# Mutating a minibinder against Protein C10

The starting design was a 93-residue minibinder, with helices and strands, docked against a largely helical site on the eukaryotic Protein C10.

Target sequence: MEPKTLTVDEARSAIREVVAAFNEPANLEKMNKARAEAGDDLAKMMQIVVPVALQIQTEVIKKYGFEPDNKGVMAFTMAIKAHSPNDEEISRLEAELKKKFLPQKKN

Starting binder: HPWSELVEIMAEIVRRMRRAAERGEKRGRLRRVQRLGRDRYILTLHIPGLGGRVEMLVSIPVPGGILVLDYADFLDFYERFKEQVEEAKRRAQ

Co-folded model of the target and the binder:
Amino acid sequence: MEPKTLTVDEARSAIREVVAAFNEPANLEKMNKARAEAGDDLAKMMQIVVPVALQIQTEVIKKYGFEPDNKGVMAFTMAIKAHSPNDEEISRLEAELKKKFLPQKKN
Amino acid sequence: HPWSELVEIMAEIVRRMRRAAERGEKRGRLRRVQRLGRDRYILTLHIPGLGGRVEMLVSIPVPGGILVLDYADFLDFYERFKEQVEEAKRRAQ
Repeated sequence: MEPKTLTVDEARSAIREVVAAFNEPANLEKMNKARAEAGDDLAKMMQIVVPVALQIQTEVIKKYGFEPDNKGVMAFTMAIKAHSPNDEEISRLEAELKKKFLPQKKN
Repeated sequence: HPWSELVEIMAEIVRRMRRAAERGEKRGRLRRVQRLGRDRYILTLHIPGLGGRVEMLVSIPVPGGILVLDYADFLDFYERFKEQVEEAKRRAQ
């Protein structure tokens, strides 16, 4: 019942790779299509956008030993959050990642 | 209405987080994620010992998987989602 942990170097590498995956042209296109279909409907966002974002994230986090499922996503998020108070880059990239799961905002 | 059930789950998270925050604020202690059921989660207040702002992590089971939010983002999402559900219910009348 032990939470999986990452060193700061592993955390930095993992969060960089996750954010980079969202910026790949194919993944960016998938996300843009999903967001366009959902519009401002939050129920549709949860049904359409969230699965696409999770697919992108889970493909990366499995390389760092996290299960590619909801439990692994939660464990990864906690492992990153352990470092974000003390690492400016991890904090910034964490904020970038959460934007992928939220409704599109102005600007 | 199935979306109303999700709204009620979120409302219960808010009530529990408020109680945990009040207890945690007095104690200043780090708390853990607590699972209450198959698809229900409660974040026990995470209070940094350095006097920093409290950042709580909320997990919401959704049809597409899981949505993991900082508490501030969760509150914004909850309020907007609740309004959309209420509007849908008014249109059904």

The binder's fourth strand laid I66, L67, V68 and L69 across a hydrophobic surface that included target V50, V73, M74 and L102. Its second helix put F77 and F81 against target L42 and M46, with Q84 hydrogen-bonding to the backbone nearby. Binder D70 and D73 formed salt bridges with target K98, and binder E55 with target K81.

All structures and effects here came from computation, not experiment. Every mutation was in the binder, and each design was built on and compared with the best so far, the working design.

## L67→A and Q84→Y

L67 rested on target V50, while Q84 lay against target L42 and hydrogen-bonded to the backbone of D40 and L42. This variant's predicted engagement with the target faded sharply, and it was dropped. No reliable pose emerged. Alanine gives up most of leucine's hydrophobic surface and tyrosine cannot copy glutamine's amide geometry, so either could have been responsible.

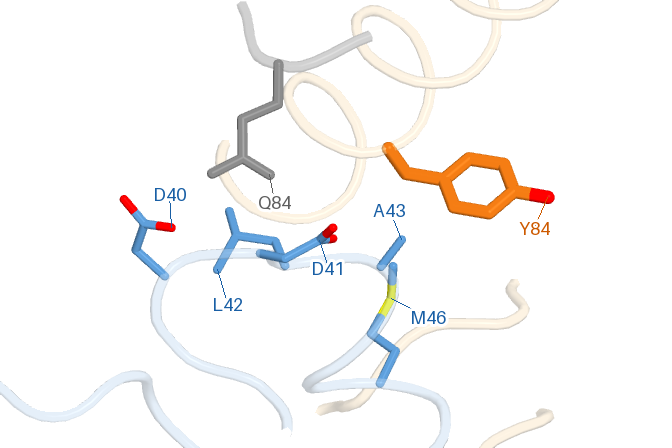
Q84→Y overlaid on the earlier pose near target D40, L42 and M46, with the old side chain gray, the new one orange and target residues blue. Throughout, dashed lines are the polar contacts of just the one model drawn; the discussion ignores those that don't recur across predictions.

## R80→M

R80, in the second helix, leaned on target P103. From what the model said, methionine likely enhanced binding, and this became the working design. M80 only grazed target L42 and P103. Binder V62 and P63 picked up target V50 and P51, while G64 and G65 lost backbone hydrogen bonds and I66 left target V73. An uncharged side chain may have suited this nonpolar edge better, though the direct contacts explained little.

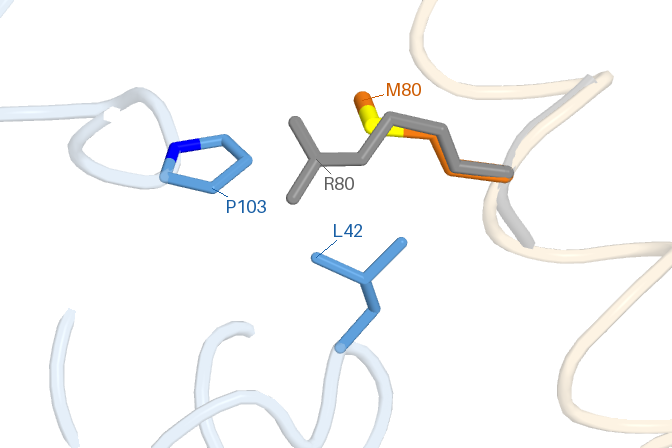
R80→M beside target L42 and P103.

## L57→Y, L69→I and F77→L

L57 touched target K81, L69 brushed L102, and F77 covered L42, M45 and M46. The combination was expected to weaken binding and was not kept. Y57 moved to target M74 and M78, and I69 settled against L102, but L77 reached only P103. Binder W3 also lost target M46 and Q47. Leucine's failure to fill the ring's place was a plausible cause, though it was not isolated.

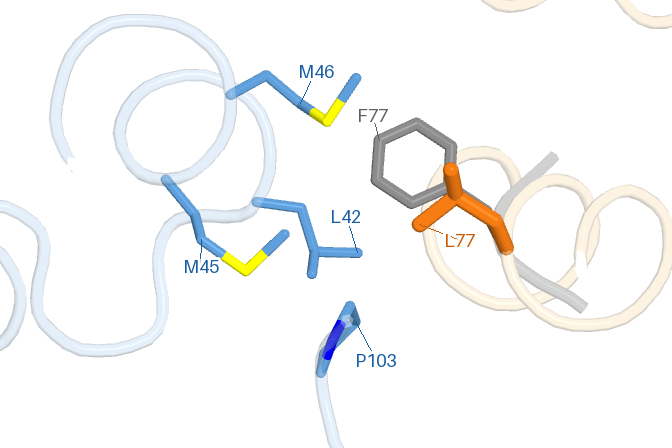
F77→L among target L42, M45, M46 and P103.

## V68→P, L75→E and M80→R

V68 sat on target M74, L75 had no lasting target contact, and M80 skimmed L42 and P103. Put simply, this binder was predicted to stick far less tightly, so it was discarded. The model could not place it with confidence. Arginine at 80 had docked in the starting design, which pointed more toward proline disrupting the interface strand or glutamate unsettling the helix.

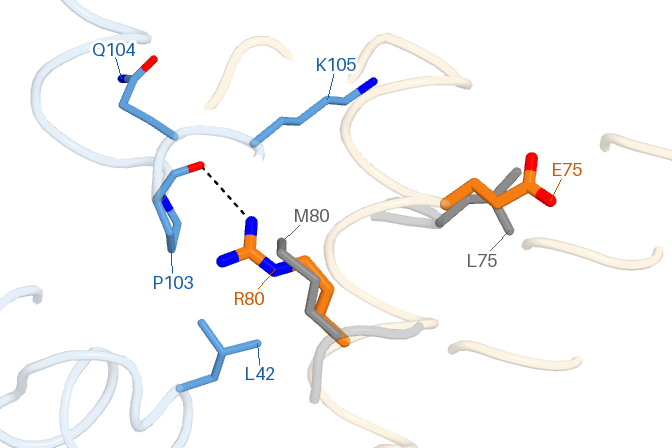
M80→R and L75→E near target L42, P103, Q104 and K105.

## H46→Y, V68→P and K82→R

Binder H46 and V68 both touched target M74, while K82 had no regular partner. Relative to the working design, these mutations greatly weakened the predicted association and were left behind. Again there was no trustworthy pose. V68→P was shared with the previous design, and proline, lacking a backbone NH, generally fits poorly within a strand.

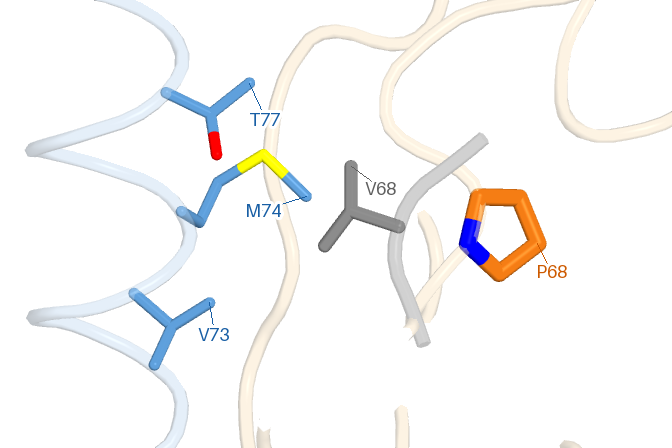
V68→P overlaid on the earlier pose, with target V73, M74 and T77.

## L36→P and H46→Y

L36, in the first strand, made no steady target contact, and H46 lay against target M74. The variant's predicted engagement remained about level, so the working design stayed. Neither new residue held a contact, though binder L69 closed onto target L102. The histidine's contact seemed dispensable, which added to the suspicion on V68→P in the previous design.

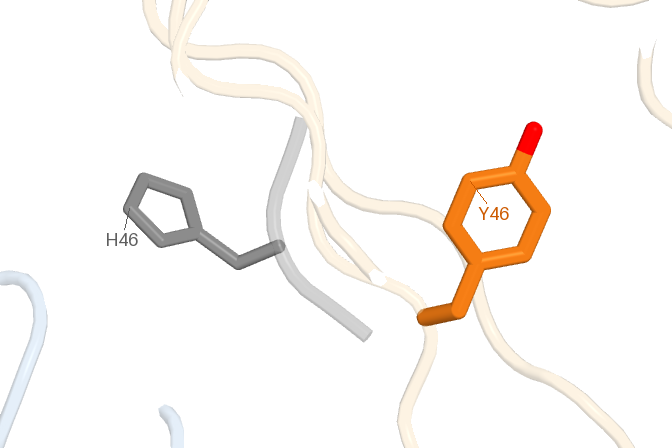
H46→Y with the old binder overlaid on the new pose and no target residue near enough to draw.

## P63→F, L67→M and Q84→M

The loop residue P63 touched target Q47 and P51, L67 now contacted V50 and F101, and Q84 held the backbone of D40 and L42. By the model's account, the changes likely diminished binding severely, and none was kept. The pose was too uncertain to read. Lost loop rigidity, altered strand packing and missing amide hydrogen bonds were all possible causes.

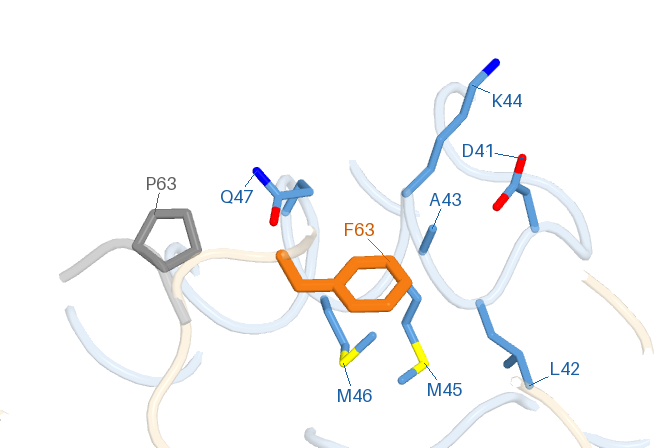
P63→F overlaid on the earlier pose, alongside target D41 through Q47.

## Q34→L, L36→K and D76→N

Q34 and L36 in the first strand and D76 in the second helix all lacked steady target contacts. Together, the mutations were expected to improve binding, and all were carried forward. The new side chains made no steady contacts either. Binder L57 gained target M74 and T77, and the I66 backbone hydrogen-bonded to target N70, while W3 lost M46 and Q47. The effect may have come through a small change in seating, and no single mutation could be credited.

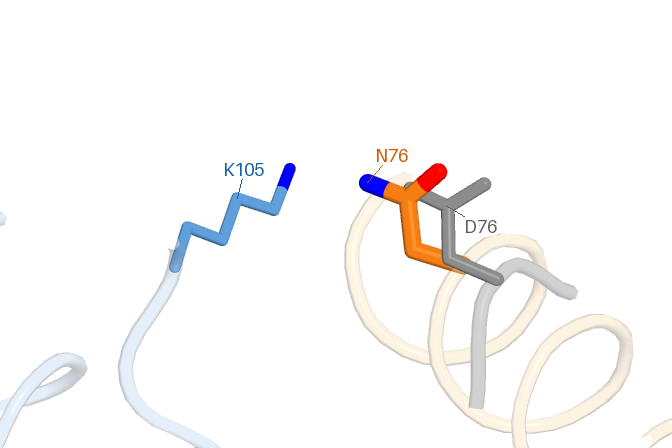
D76→N near target K105.

## P63→M, L67→Y and D70→E

P63 lay on target Q47 and P51, and L67 on V50 and F101. Binder D70 formed salt bridges with target K81 and K98. In short, the variant was predicted to hold on much less tightly and was set aside. It had no dependable pose. Glutamate preserved the charge, so altered reach or shape at any of these positions seemed the likelier problem.

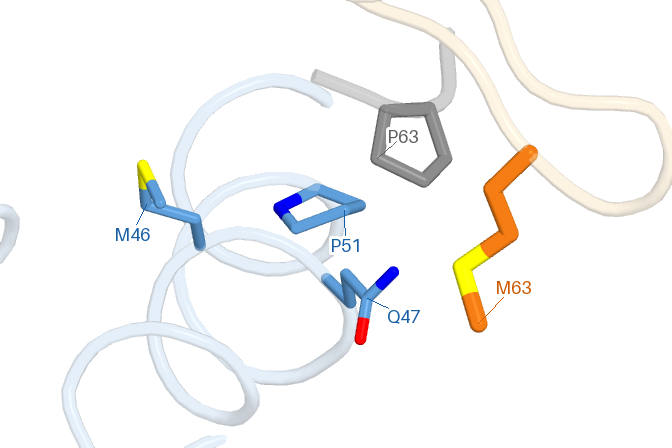
P63→M overlaid on the earlier pose, with target M46, Q47 and P51.

## D70→P and D73→N

Binder D70 paired with target K81 and K98, and D73 paired with K98 while touching L102. Against the working design, the modelled association was far weaker, and the aspartates stayed. No convincing complex formed. The mutations removed the negative charge facing K98 and also put proline into the interface strand, so electrostatics and backbone shape could not be separated.

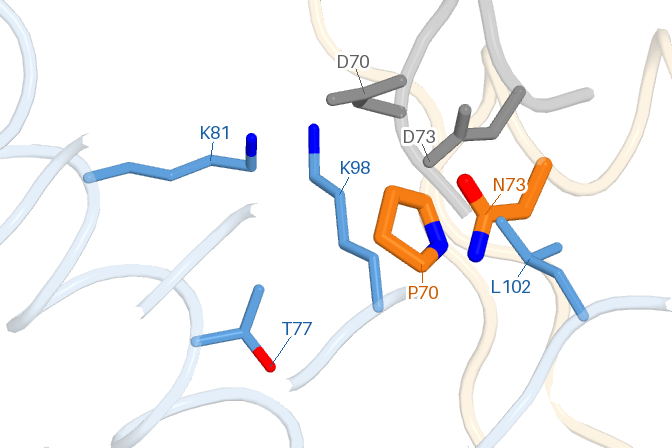
D70→P and D73→N overlaid on the earlier pose, near target T77, K81, K98 and L102.

## P48→L and P61→N

P48, in the second strand, rested on target M78, while P61, in the third, had no stable contact. This variant's predicted engagement intensified, making it the working design. L48 hardly reached M78, but N61 hydrogen-bonded to target N70, as did the G65 backbone. Binder Y41 gained a hydrogen bond to target Q47 and L69 met L102, while R53 and E55 let go of target K81. Removing prolines may have let the strands settle better, though neither change was tested alone.

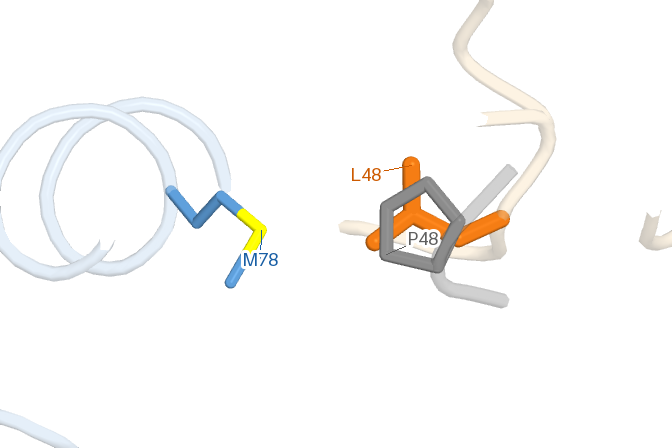
P48→L next to target M78.

## R53→L and F77→Y

R53 touched target P85, and F77 nestled among L42, M45, M46 and P103. The model suggested that these mutations greatly diminished binding, and they were abandoned. It found no credible pose. Tyrosine's hydroxyl may have been unwelcome in such nonpolar surroundings, although R53→L could also have contributed.

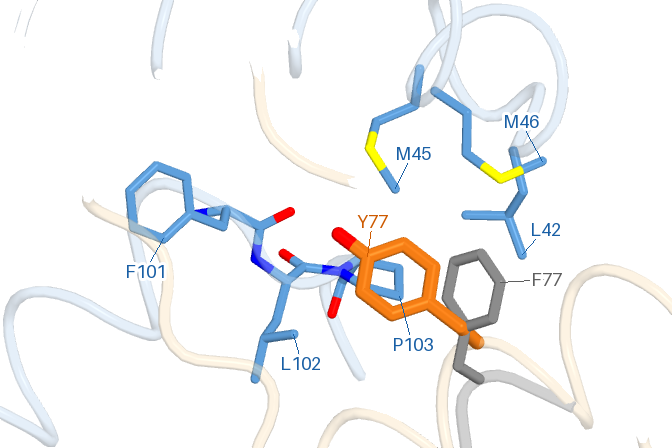
F77→Y overlaid on the earlier pose, amid target L42, M45, M46 and F101 through P103.

## G51→F, G64→W and L67→V

The loop glycines made only glancing contacts, G51 with target A82 and N86, and G64 with P51, L54 and N70. L67 sat on target F101 and L102. This set was expected to weaken binding and went no further. F51 reached target A82, and W64 spread over M46, Q47 and P51, hydrogen-bonding to the M46 backbone. However, V67 touched V50 instead of F101 and L102, and binder Y41, L57 and V62 lost contacts. The added bulk may have displaced useful packing.

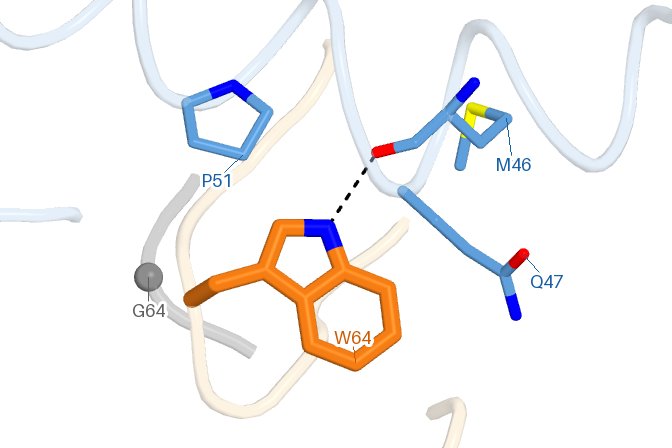
G64→W with target M46, Q47 and P51.

## N76→Y

N76 lay against target K105. Put simply, tyrosine was predicted to leave the binder sticking about as before, and it was not adopted. Y76 also lay on K105, while binder F77 lost target P103. This position beside the target's tail appeared tolerant of a larger side chain.

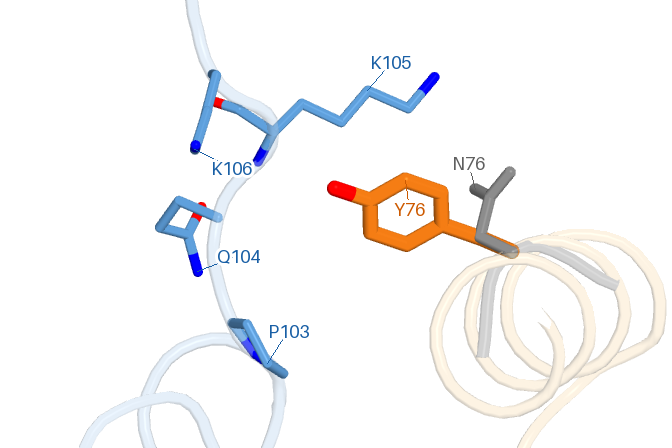
N76→Y beside target P103 through K106.

## L57→H and V68→A

L57 contacted target M74 and K81, and V68 contacted M74 and T77. Compared with the working design, the pair substantially weakened the predicted association and was rejected. H57 shifted to target M78, while A68 kept valine's partners with less side chain to offer. Binder S59 and I66 reached M74, but H46, L50 and R53 lost contacts. A smaller, more polar surface probably covered the helix bearing M74 less well.

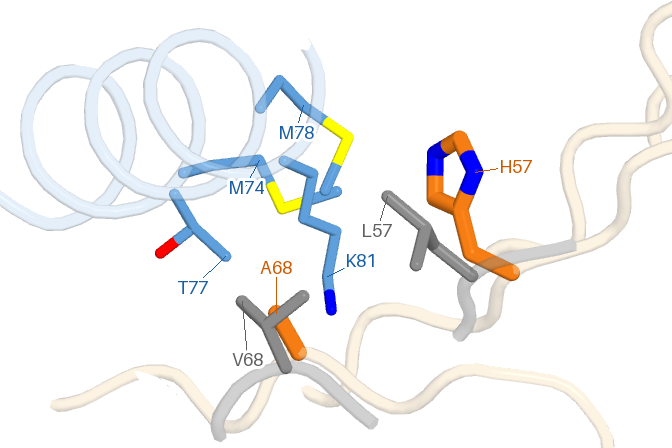
L57→H and V68→A facing target M74, T77, M78 and K81.

## N61→Y

N61 hydrogen-bonded to target N70. The tyrosine variant's predicted engagement remained roughly steady, and asparagine was retained. Y61 traded the hydrogen bond for packing against the same residue. That bond therefore seemed replaceable, consistent with the earlier gain owing something to proline removal.

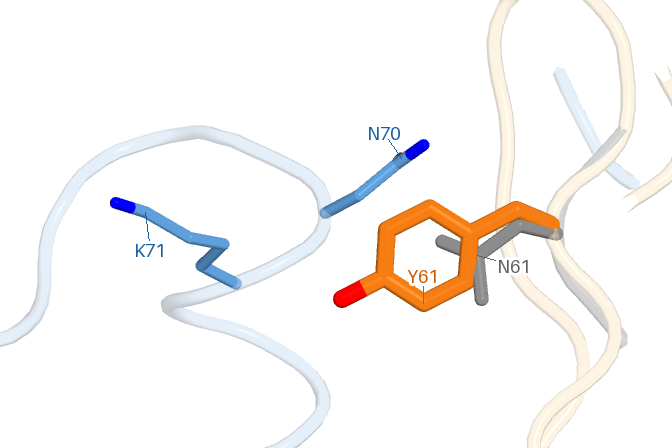
N61→Y near target N70 and K71.

## I66→L, D73→E and Q84→L

I66 touched target N70 and V73, D73 paired with K98 and touched L102, and Q84 hydrogen-bonded to the backbone of D40 and L42. According to the model, the changes likely diminished binding, so they were dropped. L66 added target M74, and E73 kept the K98 salt bridge, but L84 could only pack on L42. The V68 backbone gained a hydrogen bond to K98, while binder D70 lost its bridge there and N61 its bond to target N70. The polar losses may have outweighed the gains.

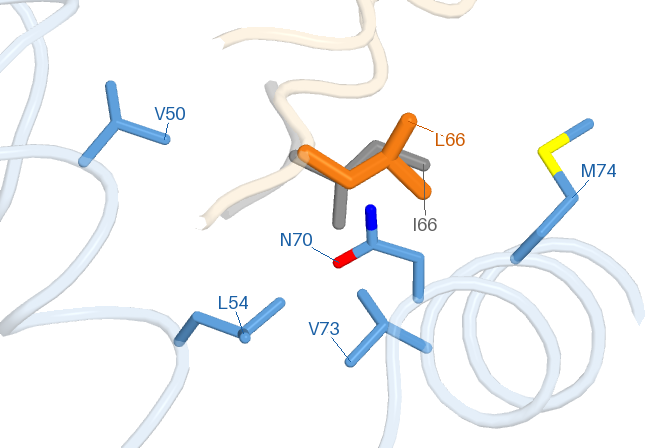
I66→L among target V50, L54, N70, V73 and M74.

## L48→V, G51→Y and N76→D

L48 grazed target M78, G51 brushed A82 and N86, and N76 leaned on K105. These mutations were expected to leave binding about as it was, and were not taken forward. V48 packed against M78, Y51 met A82, D76 formed a salt bridge with K105, and binder R53 hydrogen-bonded to the target K81 backbone. Such peripheral contacts may have added little because they competed with water.

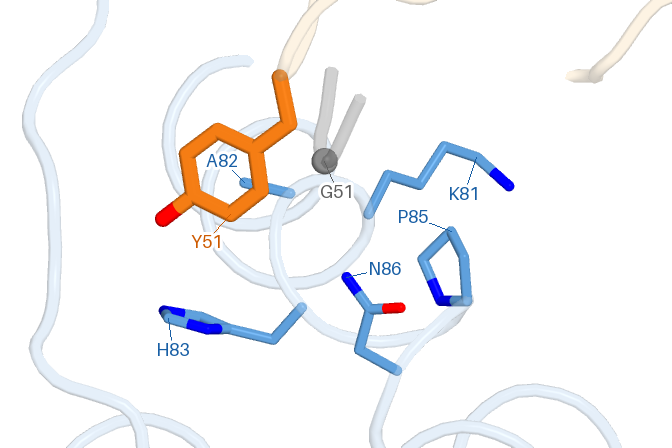
G51→Y near target K81, A82, H83, P85 and N86.

## Y41→N, L57→R and L67→R

Y41 hydrogen-bonded to target Q47, L57 lay on M74 and K81, and L67 on F101 and L102. Simply put, this binder was predicted to stick far less tightly, and it was discarded. No pose could be trusted. Arginine probably fared badly on hydrophobic surfaces, especially near target K81, though the shortened residue 41 may also have mattered.

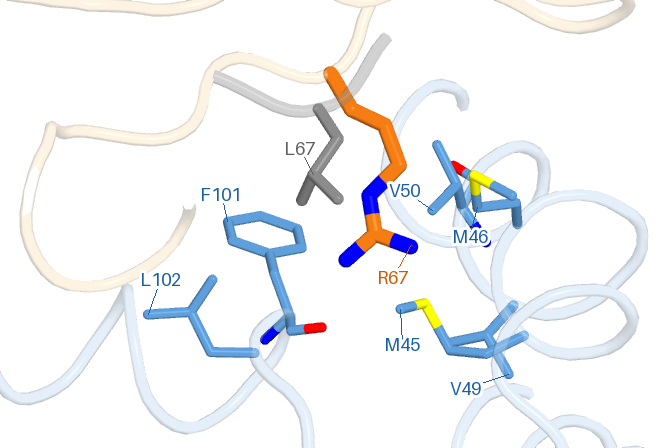
L67→R overlaid on the earlier pose, among target M45, M46, V49, V50, F101 and L102.

## The final design and what the target wants

The best design carried Q34→L, L36→K, P48→L, P61→N, D76→N and R80→M. Its interface was confidently modelled, and it was predicted to bind far better than the start.

Final binder: HPWSELVEIMAEIVRRMRRAAERGEKRGRLRRVLRKGRDRYILTLHILGLGGRVEMLVSINVPGGILVLDYADFLNFYEMFKEQVEEAKRRAQ

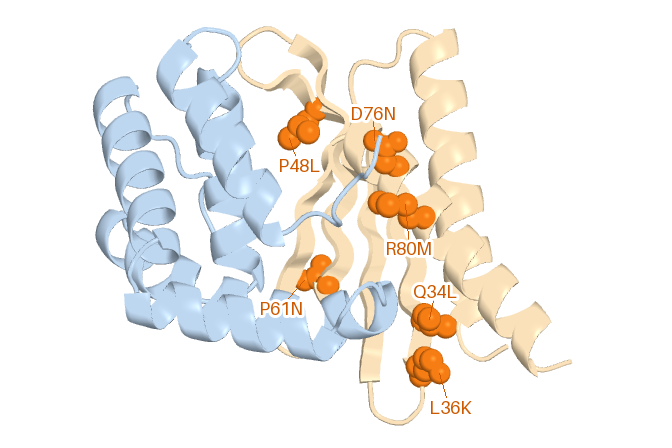
The final complex, with the target pale blue, the binder pale orange and side chains that differ from the start as orange spheres.

The predictions favored keeping the hydrophobic center intact: binder L57 and V68 on target M74, I66 on V73, L67 on F101 and L102, and F77 and F81 over L42 and M46. Around it, they favored aspartates at 70 and 73 facing target K98, and glutamine at 84 to meet the backbone of D40 and L42. Most of these preferences came from combined mutations, so each remained an inference.

The predicted gains came from around that center, with methionine in place of arginine at 80 and in the design that replaced prolines 48 and 61. Position 61 accepted asparagine or tyrosine, and 76 seemed similarly forgiving. The predictions argued against proline in the fourth strand, smaller or charged residues at the hydrophobic positions, and replacing the plain phenyl ring at 77, and they gave little reason to chase extra contacts at the rim.